# Reading the interface between a minibinder and a bacterial HPt domain

The starting design is an 88-residue minibinder that lays its second and third helices, with their neighboring loops, against a mostly helical face of a bacterial HPt domain-containing protein. All structures and binding effects described here are computed, not measured.

Target sequence: MSEGNELIDMEEILEIMDNDLELINECFQDFMNEYPQMLKNIQNAILSGDAKGLDSHAHKLKGSLRYLAASKTADIASKLEYKGKTGELEGTESILETLSESCEKLKVFMNAYKS

Starting design: MSELEELNPEEFRRIIEFIKEHLDYDDNVMMRRIVNRLIERAEKAMESGRSPESIYRYFRKIVKVLMYSEELRELLREFLREIEEEMQ

Backbone model:
């Protein structure tokens, strides 16, 4: 199985979504369509020193990842959210790089799942 | 949420109406898609006369999804607590 399989708890997502494969695919499509812009919003907040924007944008991505049972990836977003809440922005570009890599692995898994 | 398994149909409808009225507190598109789909299933099950236990499965899933929402979960907890107290 792909690395994305380790990042999504499929047993939990089936429980959350009532074994509705069409719903799961719709949610995967939502994520794949939206996460690139969400990551761009986070990056822009980091580059401009916008702590409140970092908090807000990371919070939104974290929420989506939790509904997809992608808890490890959601935890990475949560670190950025916390940095935004505290205004301590050092190290955030490294965390964002890790988050982006994790989201790309999720996308690969989701595309393979749909096909 | 063990008390929720004993809800009568009117209490079920109250919970669904509460959820529908407050979904916009969280603007997460994915959450809304999941919850709306589960609500549709619960309403269809109620209309078809399915057993209370089968309808409870949908409501338990809806509540579980909403508890992930930091914007909604405390509001929902308080509302459900009020429902449970009325059942005493």
């Amino acid at each position: 199985m792909s690395e994305g399989n380790e990042l999504i708890d499929m047993e939990e997502i089936l429980e959350i979504m009532d074994n509705d494969l069409e719903l799961i695919n719709e949610c995967f499509q939502d994520f794949m369509n939206e996460y690139p812009q969400m990551l761009k919003n986070i990056q822009n907040a980091i580059l401009s020193g916008d702590a409140k924007g970092l908090d807000s944008h990371a919070h939104k991505l974290k929420g989506s990842l939790r509904y997809l049972a992608a808890s490890k990836t959601a935890d990475i977003a949560s670190k950025l959210e916390y940095k935004g809440k505290t205004g301590e922005l050092e190290g955030t570009e490294s965390i964002l790089e890790t988050l982006s890599e994790s989201c790309e692995k999720l996308k690969v898994f989701m595309n393979a799942y749909k096909s | 949420m063990s008390e929720l398994e004993e809800l009568n149909p009117e209490e079920f409808r109250r919970i669904i109406e509460f959820i529908k009225e407050h979904l916009d507190y969280d603007d997460n598109v994915m959450m809304r898609r999941i919850v709306n789909r589960l609500i549709e299933r619960a309403e269809k099950a109620m209309e078809s006369g399915r057993s209370p236990e089968s309808i409870y499965r949908y409501f338990r899933k809806i509540v579980k999804v909403l508890m992930y929402s930091e914007e909604l979960r405390e509001l929902l907890r308080e509302f459900l607590r009020e429902i449970e107290e009325e059942m005493q």

On binder helix 2, Met30 nestles among the target's Cys27, Phe31, Ser64, Tyr67 and Leu68, and Ile34 meets target Met17 and Cys27. The binder's Arg33, Arg37 and Arg41 face an acidic stretch formed by target Asp18, Asp20, Glu26 and Asp30. Helix 3 reaches the target's Glu12, Glu15 and Tyr67.

Each candidate makes two replacements in the parent sequence, meaning the best design so far, and is judged against it. Replacements always refer to binder positions.

## Helix 2 and the acidic stretch

The predicted interface for R33H/E70A is worse than that of the parent sequence. His33 keeps a hydrogen bond to target Glu26, but arginine made salt bridges to both Glu26 and Asp30. Ala70 gives up the bridges to target Lys62 and Arg66. Either loss of charge pairing could be responsible.

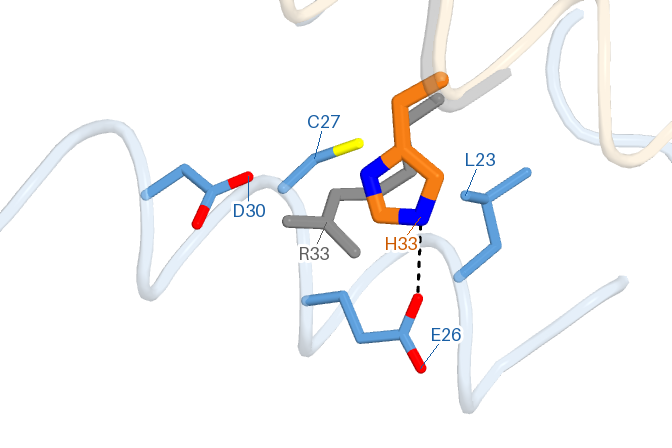
R33H beside target Leu23, Glu26, Cys27 and Asp30, with the old side chain gray, the new one orange and target residues blue. Dashes in these pictures mark polar contacts in a single prediction; a bond that most other predictions lack is treated as absent in the text.

Modelling says R37H/V65H weakens the interface. His37 trades salt bridges with target Asp20 and Glu26 for a hydrogen bond to Asp30. His65 adds contact with target Ile16 and a hydrogen bond to Tyr67, but the whole binder shifts, making the cause hard to locate.

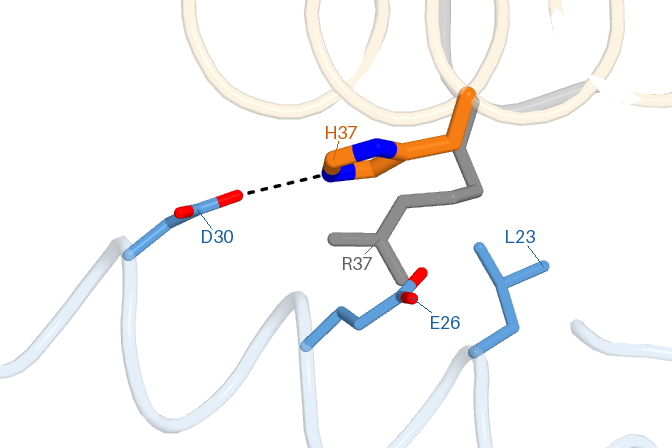
R37H near target Leu23, Glu26 and Asp30, with the old binder laid onto the new pose.

N28M/R37K is predicted to be strongly unfavorable. Met28 lies against target Lys60, Gly63 and Ser64 without asparagine's hydrogen bond to Ser64. Lys37 remains positive yet loses both salt bridges, suggesting that arginine's reach and broad charged tip matter here.

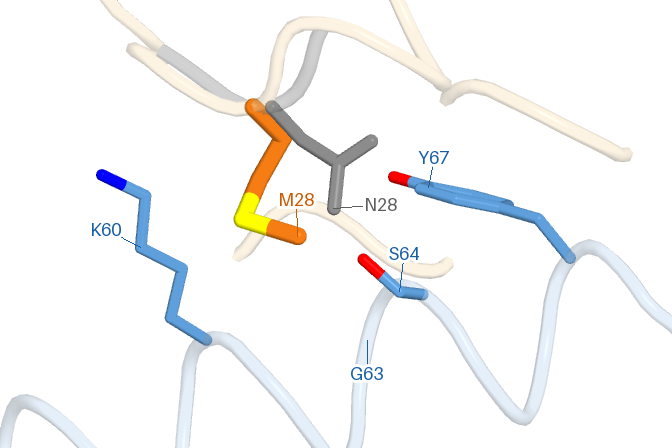
N28M with target Lys60, Gly63, Ser64 and Tyr67.

With R37H/K64E, the binder is expected to rank below the parent sequence. His37 again lacks the salt bridges, this time hydrogen bonding to target Asp20. Reversing the charge at position 64 breaks the bridge to target Glu12 and puts a carboxylate near target Glu15, where repulsion is plausible.

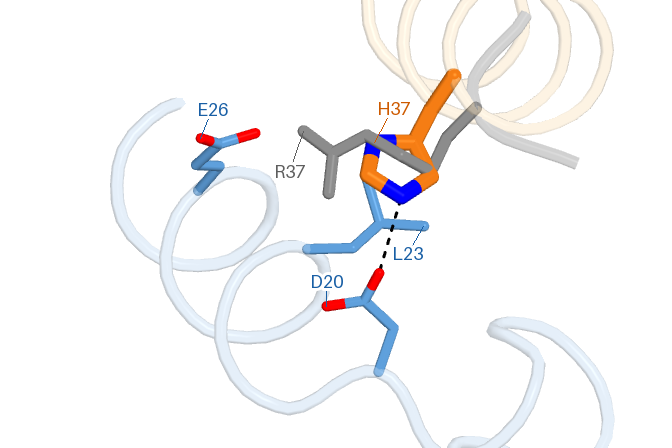
R37H with target Asp20, Leu23 and Glu26.

For R33W/E71K, the computed interface is far worse than the parent's. Trp33 rests on target Glu26 and Cys27, but its neutral ring cannot replace arginine's charge pairing. Lys71 drops the hydrogen bond to target His59, and binder Arg37 and Arg41 lose their bridges to target Asp20 and Asp18, respectively.

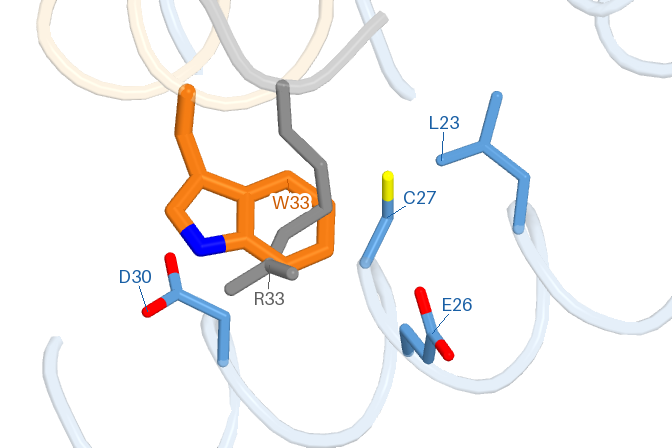
R33W with target Leu23, Glu26, Cys27 and Asp30.

The model has R37A/K61L weakening the interface. Ala37 retains only the contact with target Leu23. Leu61 leans on target Glu15 and Ile16, without lysine's salt bridge and backbone hydrogen bond to Glu15. Nonpolar contact seems a poor exchange for positive charge on this acidic surface.

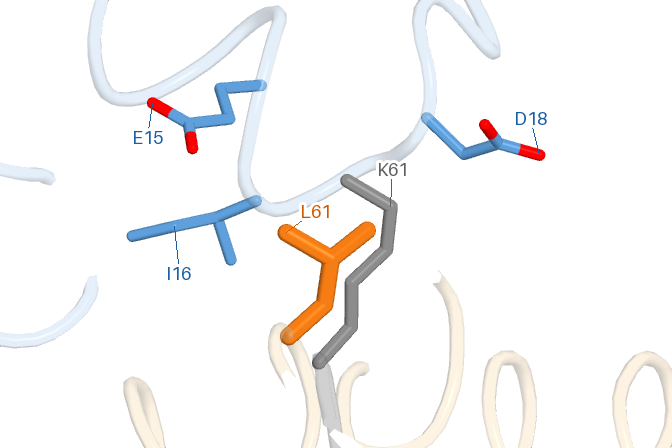
K61L with target Glu15, Ile16 and Asp18.

## The hydrophobic center

I34N/R41K is computed to be strongly unfavorable. Asn34 hydrogen bonds to target Tyr67 and the Ile16 backbone, but leaves Met17 and Cys27. Lys41 preserves the bridges to target Asp18 and Asp20, so suspicion falls mainly on placing a polar amide in greasy surroundings, where new hydrogen bonds may not repay the cost of shedding water.

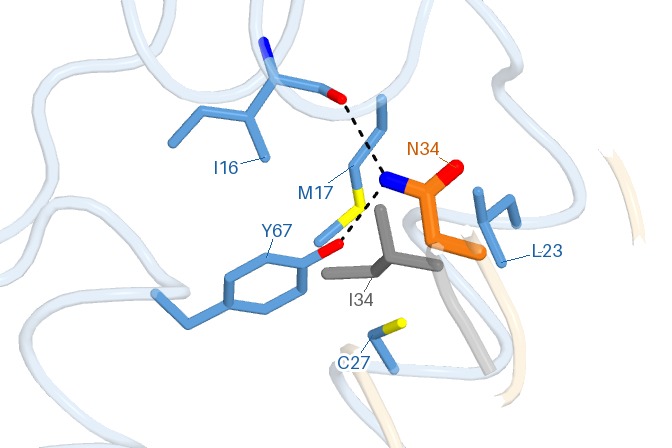
I34N among target Ile16, Met17, Leu23, Cys27 and Tyr67.

With N28Y/M30V, predicted binding falls far below that of the parent sequence. The shorter Val30 no longer reaches target Phe31 or Ser64, probably leaving the pocket underfilled. Tyr28 hydrogen bonds to target His59 instead of Ser64, which may also contribute.

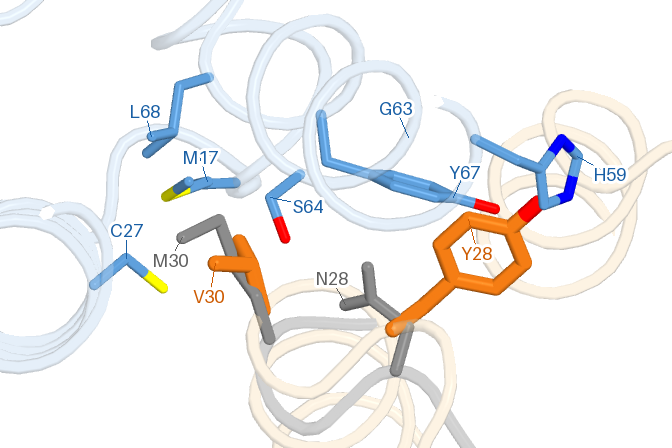
M30V and N28Y with target Met17, Cys27, His59, Gly63, Ser64, Tyr67 and Leu68.

The predicted interface for I34V/K64M is about equal to the parent's. Val34 stays hydrophobic, keeping target Met17 and exchanging Cys27 for Leu23. Met64 loses the bridge to target Glu12 and settles against Glu15. That bridge appears dispensable, although new contacts elsewhere may compensate. The starting design remains the parent sequence.

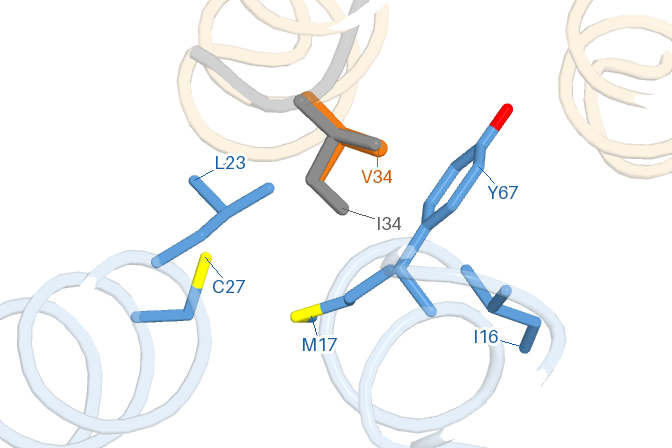
I34V among target Ile16, Met17, Leu23, Cys27 and Tyr67.

## The central pocket and its surroundings

Modelling says D27E/Y68R weakens the interface. Position 27 only grazes target Lys60 with either side chain. Arg68 gains a salt bridge to target Glu12 and a hydrogen bond to the Arg66 backbone, while losing contact with Ile16. These contacts do not clearly explain the decline.

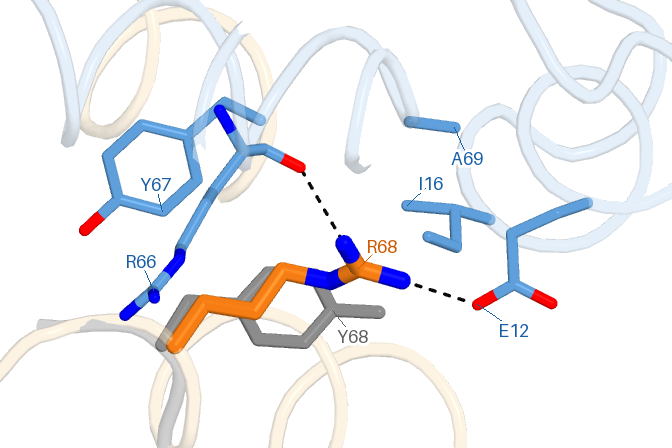
Y68R with target Glu12, Ile16, Arg66, Tyr67 and Ala69.

V29I/R33Y comes out unfavorable in the prediction. Val29 only brushed target Asp30, and Ile29 finds no lasting partner. Tyr33 scarcely meets target Leu23 and forfeits the bridges to Glu26 and Asp30. As with histidine and tryptophan here, the missing positive charge is a likely cost.

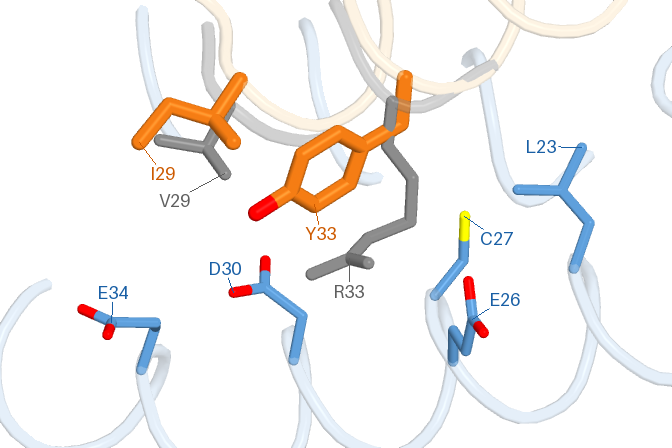
R33Y and V29I with target Leu23, Glu26, Cys27, Asp30 and Glu34.

With D27W/M30N, the binder is expected to rank far below the parent sequence. Trp27 gains contact with target His59 and Lys60, but Asn30 only skims the pocket that methionine filled. A short polar side chain appears ill suited to a site lined by target Phe31 and Leu68.

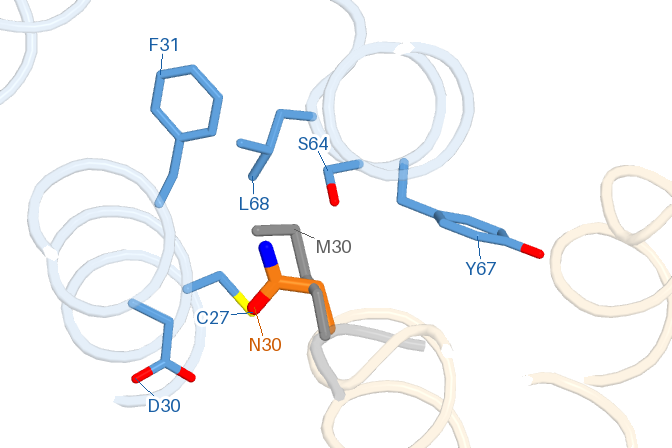
M30N with target Cys27, Asp30, Phe31, Ser64, Tyr67 and Leu68.

For N28Q/R37Q, the computed interface is far worse than the parent's. Gln28, one methylene longer, hydrogen bonds to target His59 rather than Ser64. Neutral Gln37 hydrogen bonds to target Asp30 but cannot form salt bridges. Simply staying polar seems insufficient for at least one of these positions.

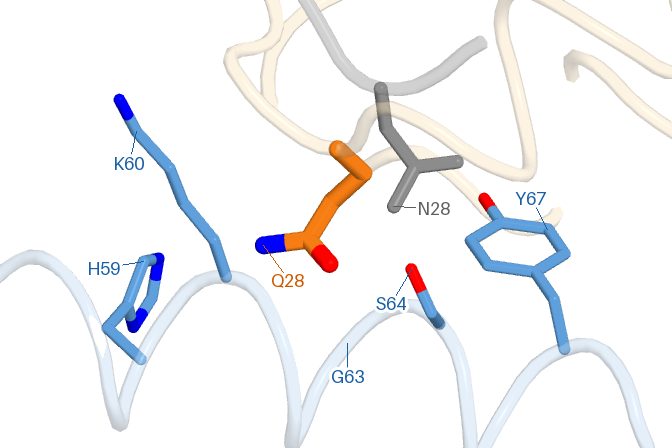
N28Q with target His59, Lys60, Gly63, Ser64 and Tyr67.

The model says M30I/K61H strengthens the interface, and this candidate becomes the parent sequence. Ile30 keeps target Cys27, Phe31, Ser64 and Leu68, exchanging Tyr67 for Asp30. His61 still touches target Asp18 but loses its bonds to Glu15, and binder Lys64 lets go of target Glu12. Isoleucine, stiffer than methionine and larger than valine, may fit the pocket better, though this pair does not isolate its effect.

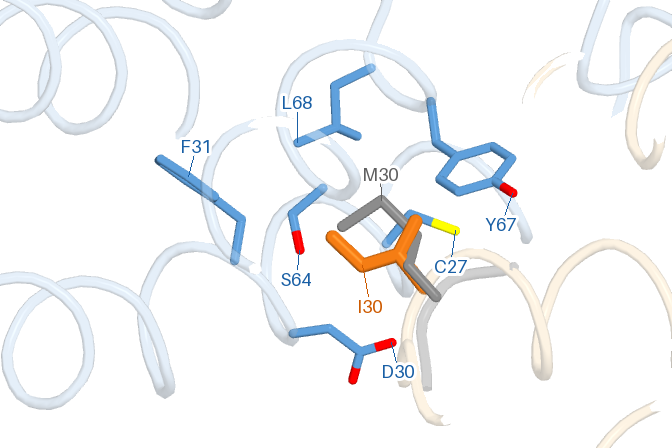
M30I with target Cys27, Asp30, Phe31, Ser64, Tyr67 and Leu68.

## Along helix 3

H61K/Y68M is predicted to be favorable, and both replacements are carried forward alongside Ile30. The restored Lys61 recovers its salt bridge and backbone hydrogen bond to target Glu15, and binder Lys64 pairs with target Glu12 again. Met68 stays against target Arg66 and Tyr67, giving up Ile16 and the hydrogen bond to Glu12. The gain could reflect restored charge pairing, a flexible nonpolar fit at position 68, or both.

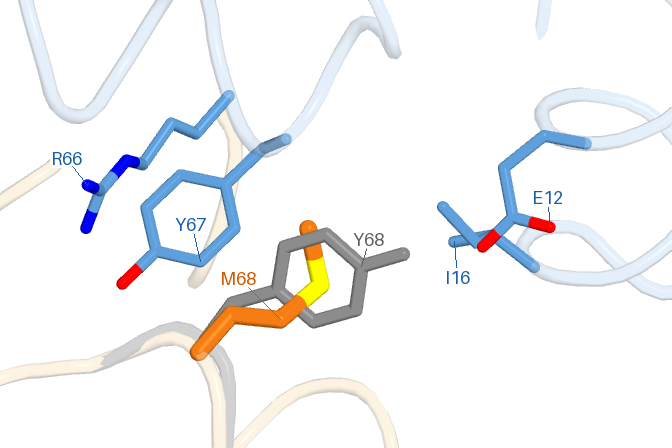
Y68M with target Glu12, Ile16, Arg66 and Tyr67.

With P52I/L66V, the binder is expected to rank alongside the parent sequence, which is retained. Neither position makes lasting contact with the target before or after, consistent with the lack of effect. Binder Asp27 gains a salt bridge to target Lys60 without evident benefit.

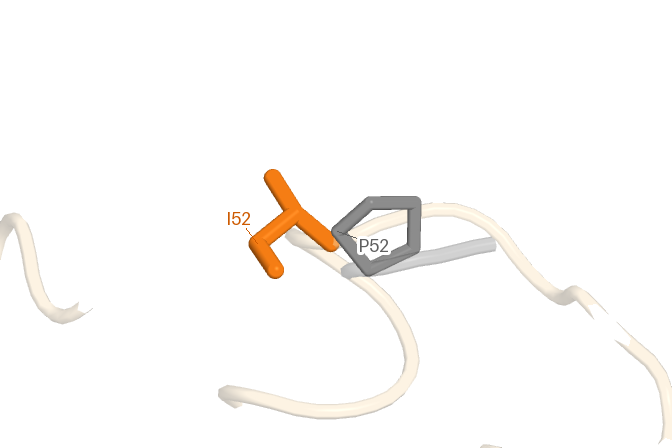
P52I, with no target residue close enough to be drawn.

## The interface as a whole

The best design carries M30I/Y68M relative to the start, with position 61 back at lysine. Its predicted binding ranks far above the starting design's, and its interface is modelled with confidence.

Final design: MSELEELNPEEFRRIIEFIKEHLDYDDNVIMRRIVNRLIERAEKAMESGRSPESIYRYFRKIVKVLMMSEELRELLREFLREIEEEMQ

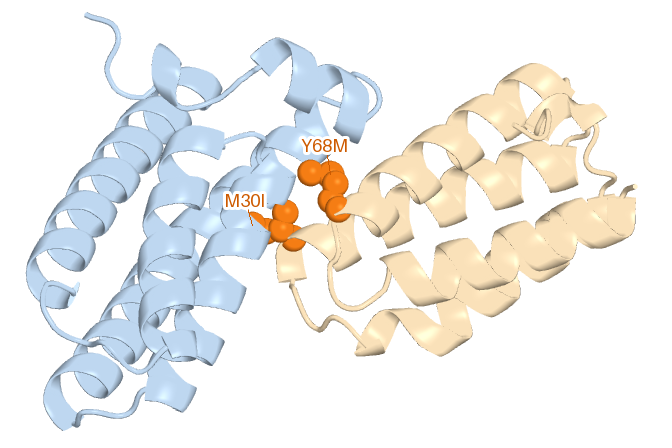
The final complex, with the target pale blue, the binder pale orange and the side chains that differ from the start as orange spheres.

The predictions favor a hydrophobic center bordered by positive charge, though paired replacements make each position's preference an inference. Binder position 30 suits a nonpolar side chain large enough to reach target Phe31, with isoleucine in the best design. Position 34 accepts isoleucine or valine. Binder Met31, Val65 and Met68 gather around target Tyr67.

Around that center, the predictions favor binder Arg33 and Arg37 against the acidic stretch, a positive residue at 41, Lys61 beside target Glu15, and Asn28 hydrogen bonding to target Ser64. The best design also keeps Glu70 and Glu71 facing the target's His59, Lys62 and Arg66. The changes to avoid, on these predictions, are a small or polar residue at 30, a polar one at 34, a larger one at 28, and any loss of arginine at 33 or 37, with glutamate at 64 and arginine at 68 also suspect.